# Mutating a minibinder against ribosome-binding factor A

The target was bacterial ribosome-binding factor A: MYTRSDRIRKALIKEISDIIQRHVKDPRISGIVSVTDVEVSADYKYAKTYVSVFGTEEQKEQTLEALQDSTPYIRSEIGKRVRLRYTPEIEFIRDDSLERGSRITELIDKISRGEL

The starting design was a 68-residue minibinder: DRRRRIIRRLRAIVRELRERAEVAFENLLNADDDDDDGEADYYHYQYNYYIYLIFQYLSLINEIEASQ

The two are predicted to dock like this:
């Protein structure tokens, strides 16, 4: 049995991901966006939503601004989809972890050797 | 011409990864919120792993396109 906090975190990951991908139509969101984690405050009034964004620094900033501007819409959708006594305020925080790593160096090496 | 062939291969890889990511995402959405079996966490991890790979390949494509 998950704790109440774990259930809410998992539900928010699922629903925020779906809302961003299928229902937020802001043209500033021009690239791939992935929800990597949600941290819910102890009183359940606030949720930090970590998102990884592909693009230039400008594109990432524009995407984050669009997501933040969309929080009233996203909160409204969450309230319809998840049974909560209070729908938490949503803050989007940039997470660059999906970009870090040596995988691109490995791919460049493969191209140099003719293996791709 | 060689650059274009490499980019086509890389874009094909990205297409396959996007298909796999879509399957993982649908599995995440279908996972039971109330079960303590870790199913949602597994598919969320799998989805993000595919997204990570997509980011790596797209970055490589961008580097090739920017080169002189």
């Amino acid at each position: 049995m998950y704790t109440r906090s774990d259930r809410i975190r998992k539900a928010l990951i699922k629903e925020i991901s779906d809302i961003i991908q299928r229902h937020v139509k802001d043209p500033r969101i021009s690239g791939i966006v992935s929800v990597t984690d949600v941290e819910v405050s102890a009183d359940y009034k606030y949720a930090k939503t970590y998102v990884s964004v592909f693009g230039t620094e400008e594109q990432k900033e524009q995407t984050l601004e669009a997501l933040q501007d969309s929080t009233p819409y996203i909160r409204s959708e969450i309230g319809k989809r998840v049974r909560l006594r209070y729908t938490p305020e949503i803050e989007f925080i940039r997470d660059d972890s999906l970009e870090r790593g040596s995988r691109i160096t490995e791919l460049i090496d493969k191209i140099s050797r003719g293996e791709l | 011409d060689r650059r274009r062939r490499i980019i086509r291969r890389l874009r094909a890889i990205v297409r396959e990864l996007r298909e796999r990511a879509e399957v993982a995402f649908e599995n995440l959405l279908n996972a039971d919120d109330d079960d303590d079996d870790g199913e949602a966490d597994y598919y969320h991890y799998q989805y993000n792993y595919y997204i990570y790979l997509i980011f790596q390949y797209l970055s490589l494509i961008n580097e090739i396109e920017a080169s002189q």

The binder had two helices joined by a loop. Helix 1 and the loop lay against the charged target helix bearing K10, K14, D18 and R22. Helix 2 crossed the target's strands near S34 and T36 and reached its C-terminal region, from L98 onward. All structures and binding effects here came from computer models and were not measured.

1. The first mutation was I51L, in helix 2, where the isoleucine had packed against target I32, S34 and L98. Predicted binding was weaker than for the starting design. Leucine kept target I32 and S34 but lost L98, and some contacts with the target's C-terminal region also disappeared. Side-chain shape probably mattered here as well as hydrophobicity.

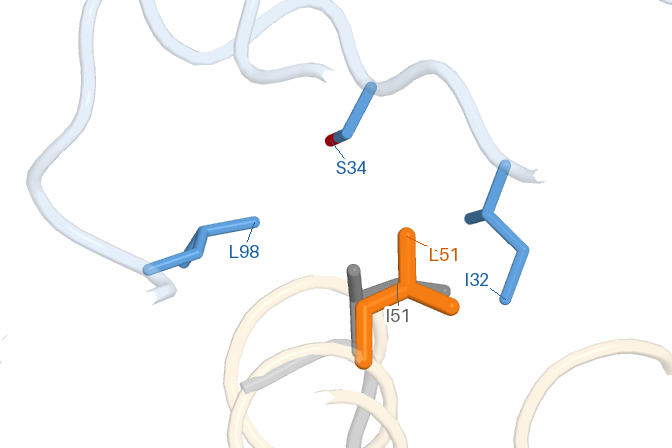
Binder I51L beside target I32, S34 and L98, with the old side chain gray, the new one orange and target residues blue. Dashes in these pictures mark polar contacts in a single prediction; the description keeps to bonds found in a majority of the models.

2. E26D+D34S shortened a helix 1 glutamate that had formed a salt bridge with target R22 and replaced a loop aspartate that had grazed target R7. Predicted affinity was essentially unchanged, and neither mutation was kept. Binder D26 preserved the bridge and the serine still brushed target R7, suggesting that either acid could serve at position 26.

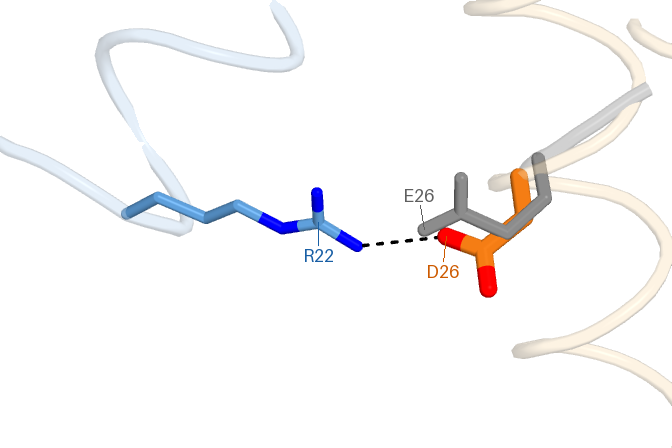
Binder E26D beside target R22.

3. In E26A+L53A, alanines replaced the same glutamate and a helix 2 leucine that had only skimmed target R103. Predicted affinity fell. Neither alanine held a steady target contact. Losing the salt bridge to target R22 was a plausible cause, although the effect of L53A could not be separated from it.

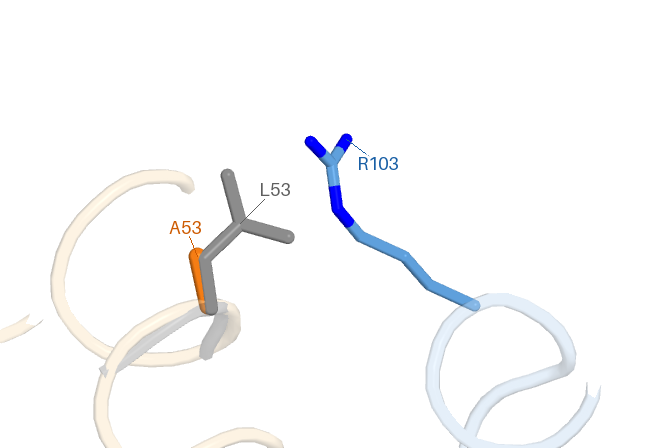
Binder L53A near target R103.

4. F25L exchanged a helix 1 ring that had rested on target S17, D18 and Q21. This variant had weaker predicted binding than the starting design, which was still the running best. Leucine retained only target Q21, probably because it covered less of the helix surface than the flat ring had.

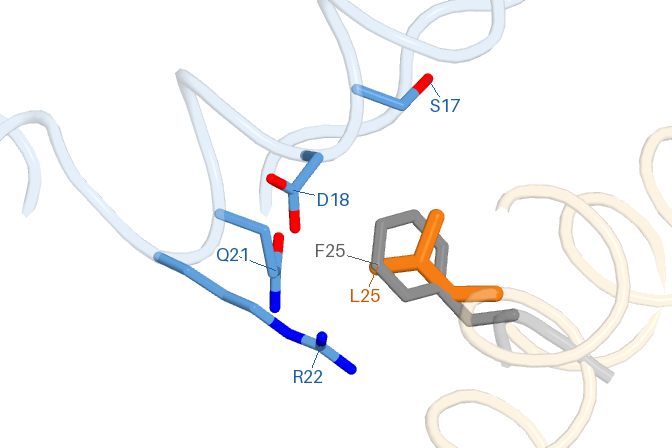
Binder F25L with target S17, D18, Q21 and R22.

5. D33V replaced a loop aspartate that had formed a salt bridge with target K14. Predicted affinity rose, and this variant became the running best. Valine packed against target K10, A11 and K14. Lysines have long hydrocarbon stems beneath their charged tips, and covering these may have been worth more than a salt bridge competing with water.

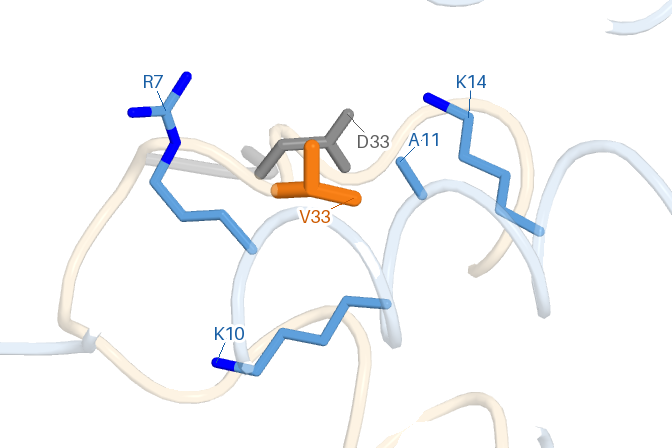
Binder D33V with target R7, K10, A11 and K14.

6. With D33V in place, N48L changed a helix 2 asparagine that had hydrogen-bonded to target S34. Predicted binding was stronger, so N48L was carried forward too. Leucine settled against target T36 and L98, while binder Y47 took up a hydrogen bond to target S34. The new nonpolar packing apparently outweighed contacts lost elsewhere with target L107 and I111.

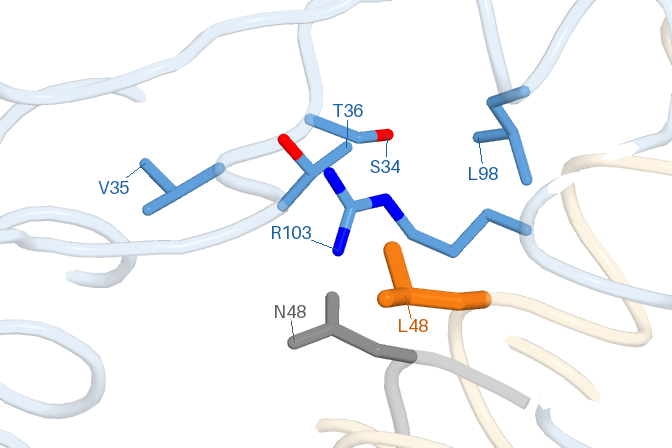
Binder N48L with target S34, V35, T36, L98 and R103.

7. Y45I altered a helix 2 tyrosine that had leaned on target L107. Predicted affinity held about level, and the tyrosine stayed. Isoleucine touched target L107 and also L116, which suggested that an aromatic or an aliphatic side chain could do similar work here.

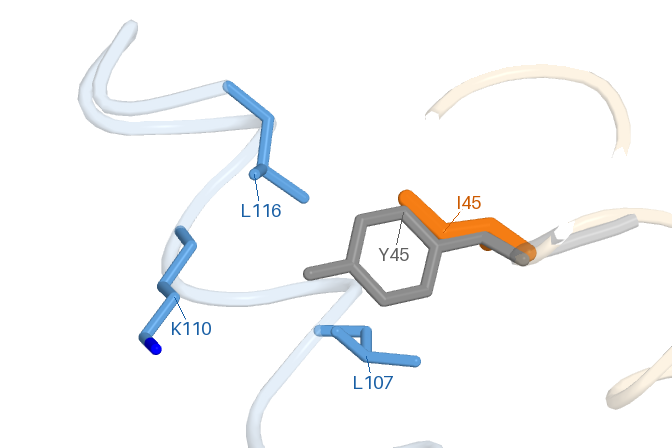
Binder Y45I near target L107, K110 and L116.

8. F25N put a small amide in place of the ring, which in the running best had covered target S17, Q21 and R22. Predicted affinity fell sharply. Asparagine hydrogen-bonded to target Q21 but gave up the packing, and the bond was probably poor compensation for the surface left uncovered.

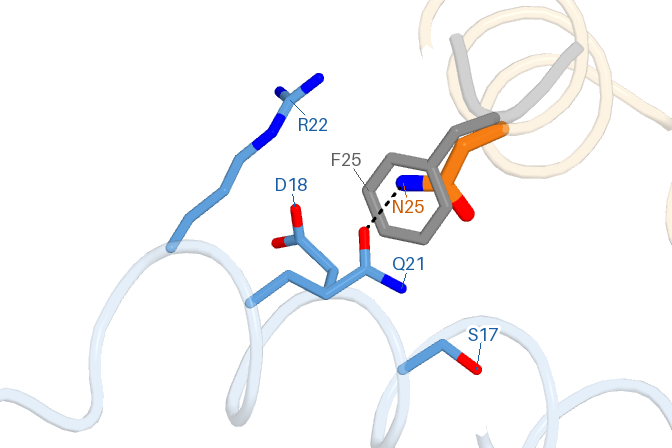
Binder F25N with target S17, D18, Q21 and R22.

9. L29W enlarged a helix 1 leucine that had packed against target K14 and D18 and made a backbone hydrogen bond to that lysine. The result was weaker predicted binding. Tryptophan kept those contacts and added target E15, while binder V33 lost touch with target A11. The bulky ring may have disturbed the neighboring loop, but the contacts gave no clear explanation.

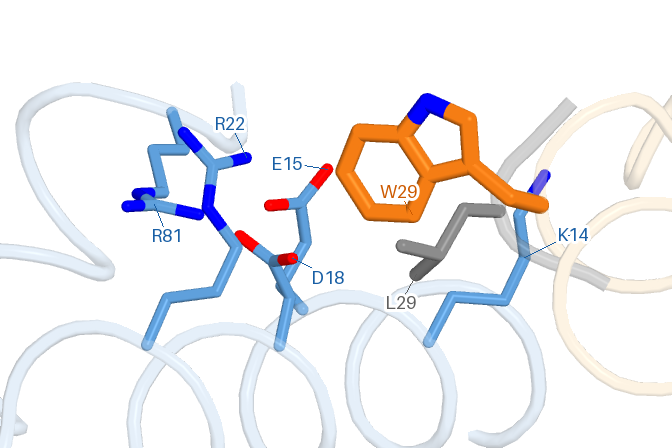
Binder L29W with target K14, E15, D18, R22 and R81.

10. F25Q placed glutamine where the phenylalanine had lain across target S17, Q21 and R22. Predicted binding was far weaker. Like asparagine, glutamine offered only a hydrogen bond to target Q21, and binder Y47 lost its own bond to that residue. A longer amide seemed no substitute for a broad nonpolar face.

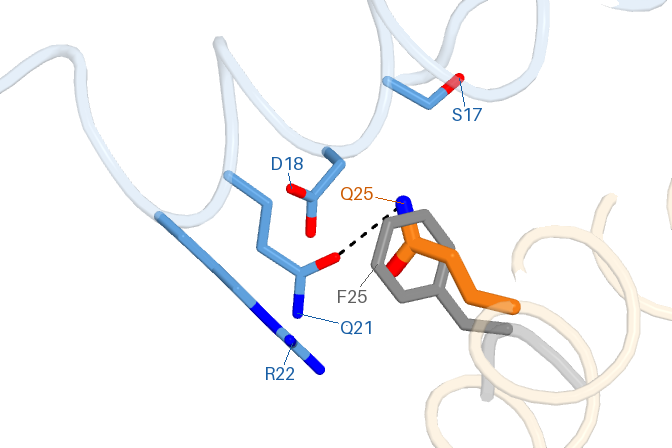
Binder F25Q with target S17, D18, Q21 and R22.

11. I51R introduced arginine where isoleucine had nestled against target I32 and L98. Predicted affinity fell steeply. The variant could not be placed on the target with confidence, so its contacts were unknown. A long, charged side chain was probably hard to accommodate on a hydrophobic patch where even leucine had fared worse.

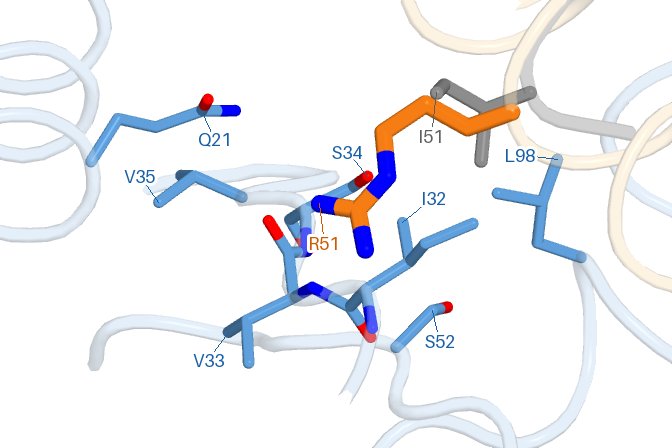
Binder I51R laid onto the earlier design's pose, with target residues including I32, S34 and L98.

12. V33D+H44D restored the loop aspartate, where valine had touched target K10 and A11, and changed a helix 2 histidine. That histidine had packed against target I13 and T36 and hydrogen-bonded to the backbone of target V35. Predicted binding was much weaker. Binder D33 regained its salt bridge to target K14, but binder D44 scarcely reached target I13, and bridges to target R7 and R9 disappeared. Undoing D33V probably cost something, and losing the histidine's contacts may have added to it.

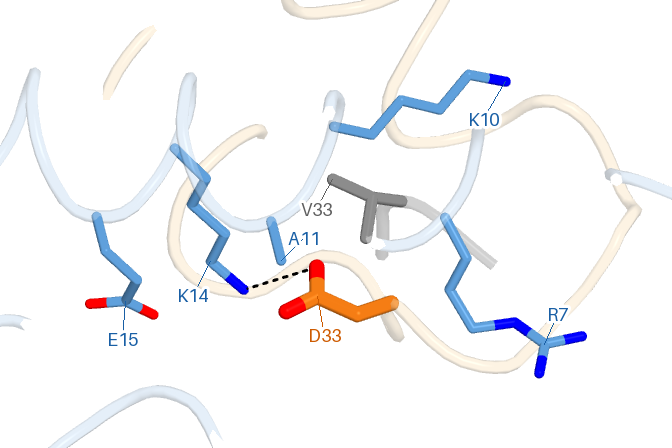
Binder V33D with target R7, K10, A11, K14 and E15.

13. H44T+N62F replaced that same histidine, beside target I13, V35 and T36, and a helix 2 asparagine that had grazed target F54. A large fall in predicted affinity followed. The binder adopted a different pose, in which neither new residue made steady contact. Together with variant 12, this suggested that H44 helped position the binder, though it was never mutated alone.

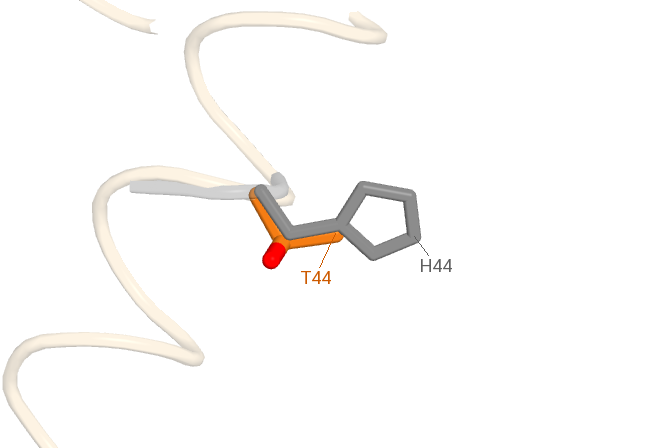
Binder H44T, with the old binder laid onto the new pose and no target residue near enough to draw.

14. N62Y changed only the asparagine at the edge of target F54. Predicted binding was about the same, and the mutation was not kept. Tyrosine packed against target F54, but this contact near the end of helix 2 may have been too peripheral to matter much.

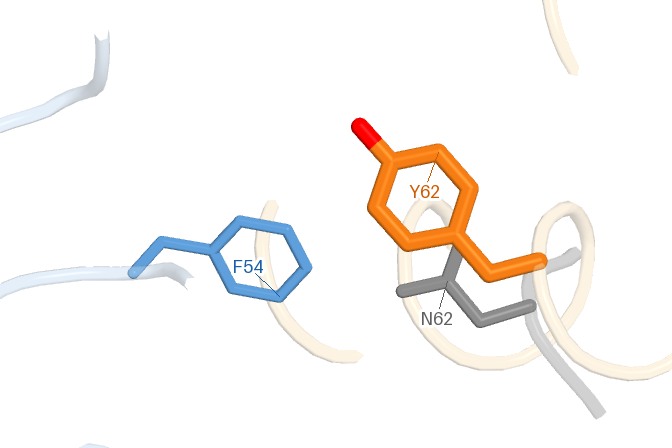
Binder N62Y beside target F54.

15. F25I substituted a beta-branched side chain for the ring lying on target S17, Q21 and R22. Predicted affinity fell a long way. Isoleucine merely brushed target S17 and Q21. Since both aliphatic and both amide replacements had lost ground, the size and flatness of phenylalanine were the likely advantage.

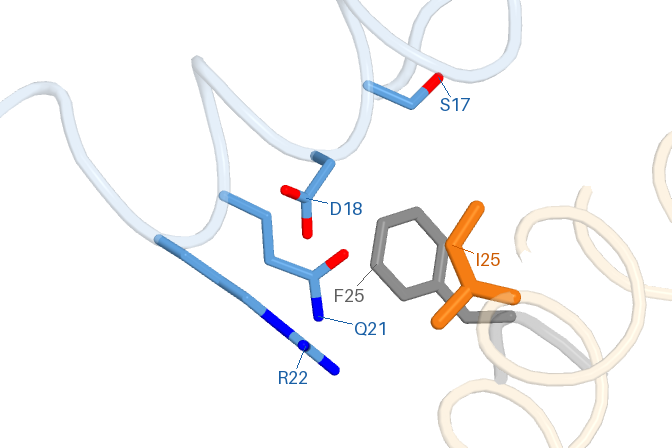
Binder F25I with target S17, D18, Q21 and R22.

16. L28M+A40L changed a helix 1 leucine that had lightly touched target K14 and a helix 2 alanine with no steady target contact. Predicted binding was stronger, and both mutations joined the running best. Binder L40 packed against target K10 and K14, while binder M28 only skimmed target I13, K14 and S17. Binder Y45 also gained a hydrogen bond to target K110. Further covering of the lysine stems was a plausible reason, but neither mutation was tested alone.

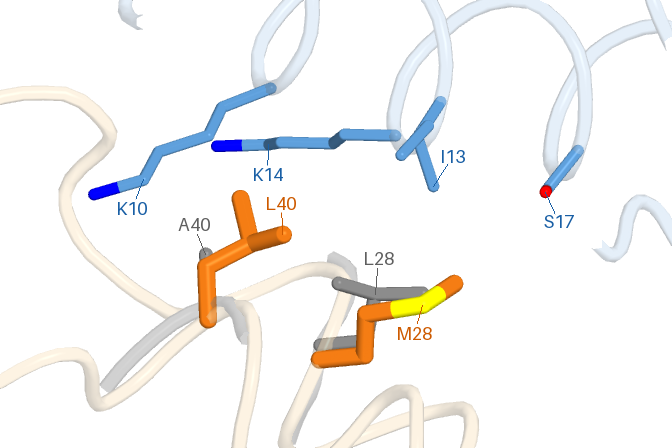
Binder L28M+A40L with target K10, I13, K14 and S17.

The best design overall carried L28M+D33V+A40L+N48L. Its predicted binding was far stronger than that of the starting design, and its interface was modelled with confidence.

Its sequence was: DRRRRIIRRLRAIVRELRERAEVAFENMLNADVDDDDGELDYYHYQYLYYIYLIFQYLSLINEIEASQ

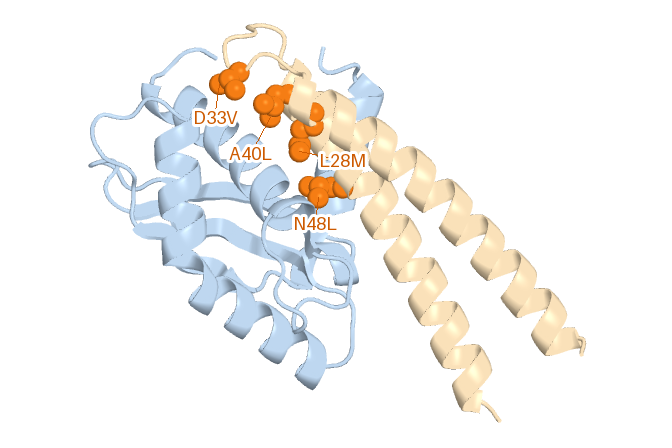
The whole final complex, with the target pale blue, the binder pale orange and the side chains changed from the start as orange spheres.

Along the target's charged helix, the predictions favored nonpolar packing. Valine at binder position 33 lay against target R7, K10 and A11, and leucine at 40, introduced with methionine at 28, covered target K10 and K14. Binder position 25 did best with phenylalanine over target S17 and Q21, and position 29 with leucine rather than tryptophan. An acid at binder position 26, paired with target R22, appeared worth keeping.

Across the target's strands and L98, the predictions favored leucine at binder position 48, isoleucine at 51 and probably histidine at 44, which combined packing with a hydrogen bond to the target backbone. Binder positions 45 and 62 tolerated the single mutations tried without benefiting from them. The choices to avoid were amide or smaller aliphatic side chains at 25, arginine or even leucine at 51 and, less certainly, short polar residues at 44.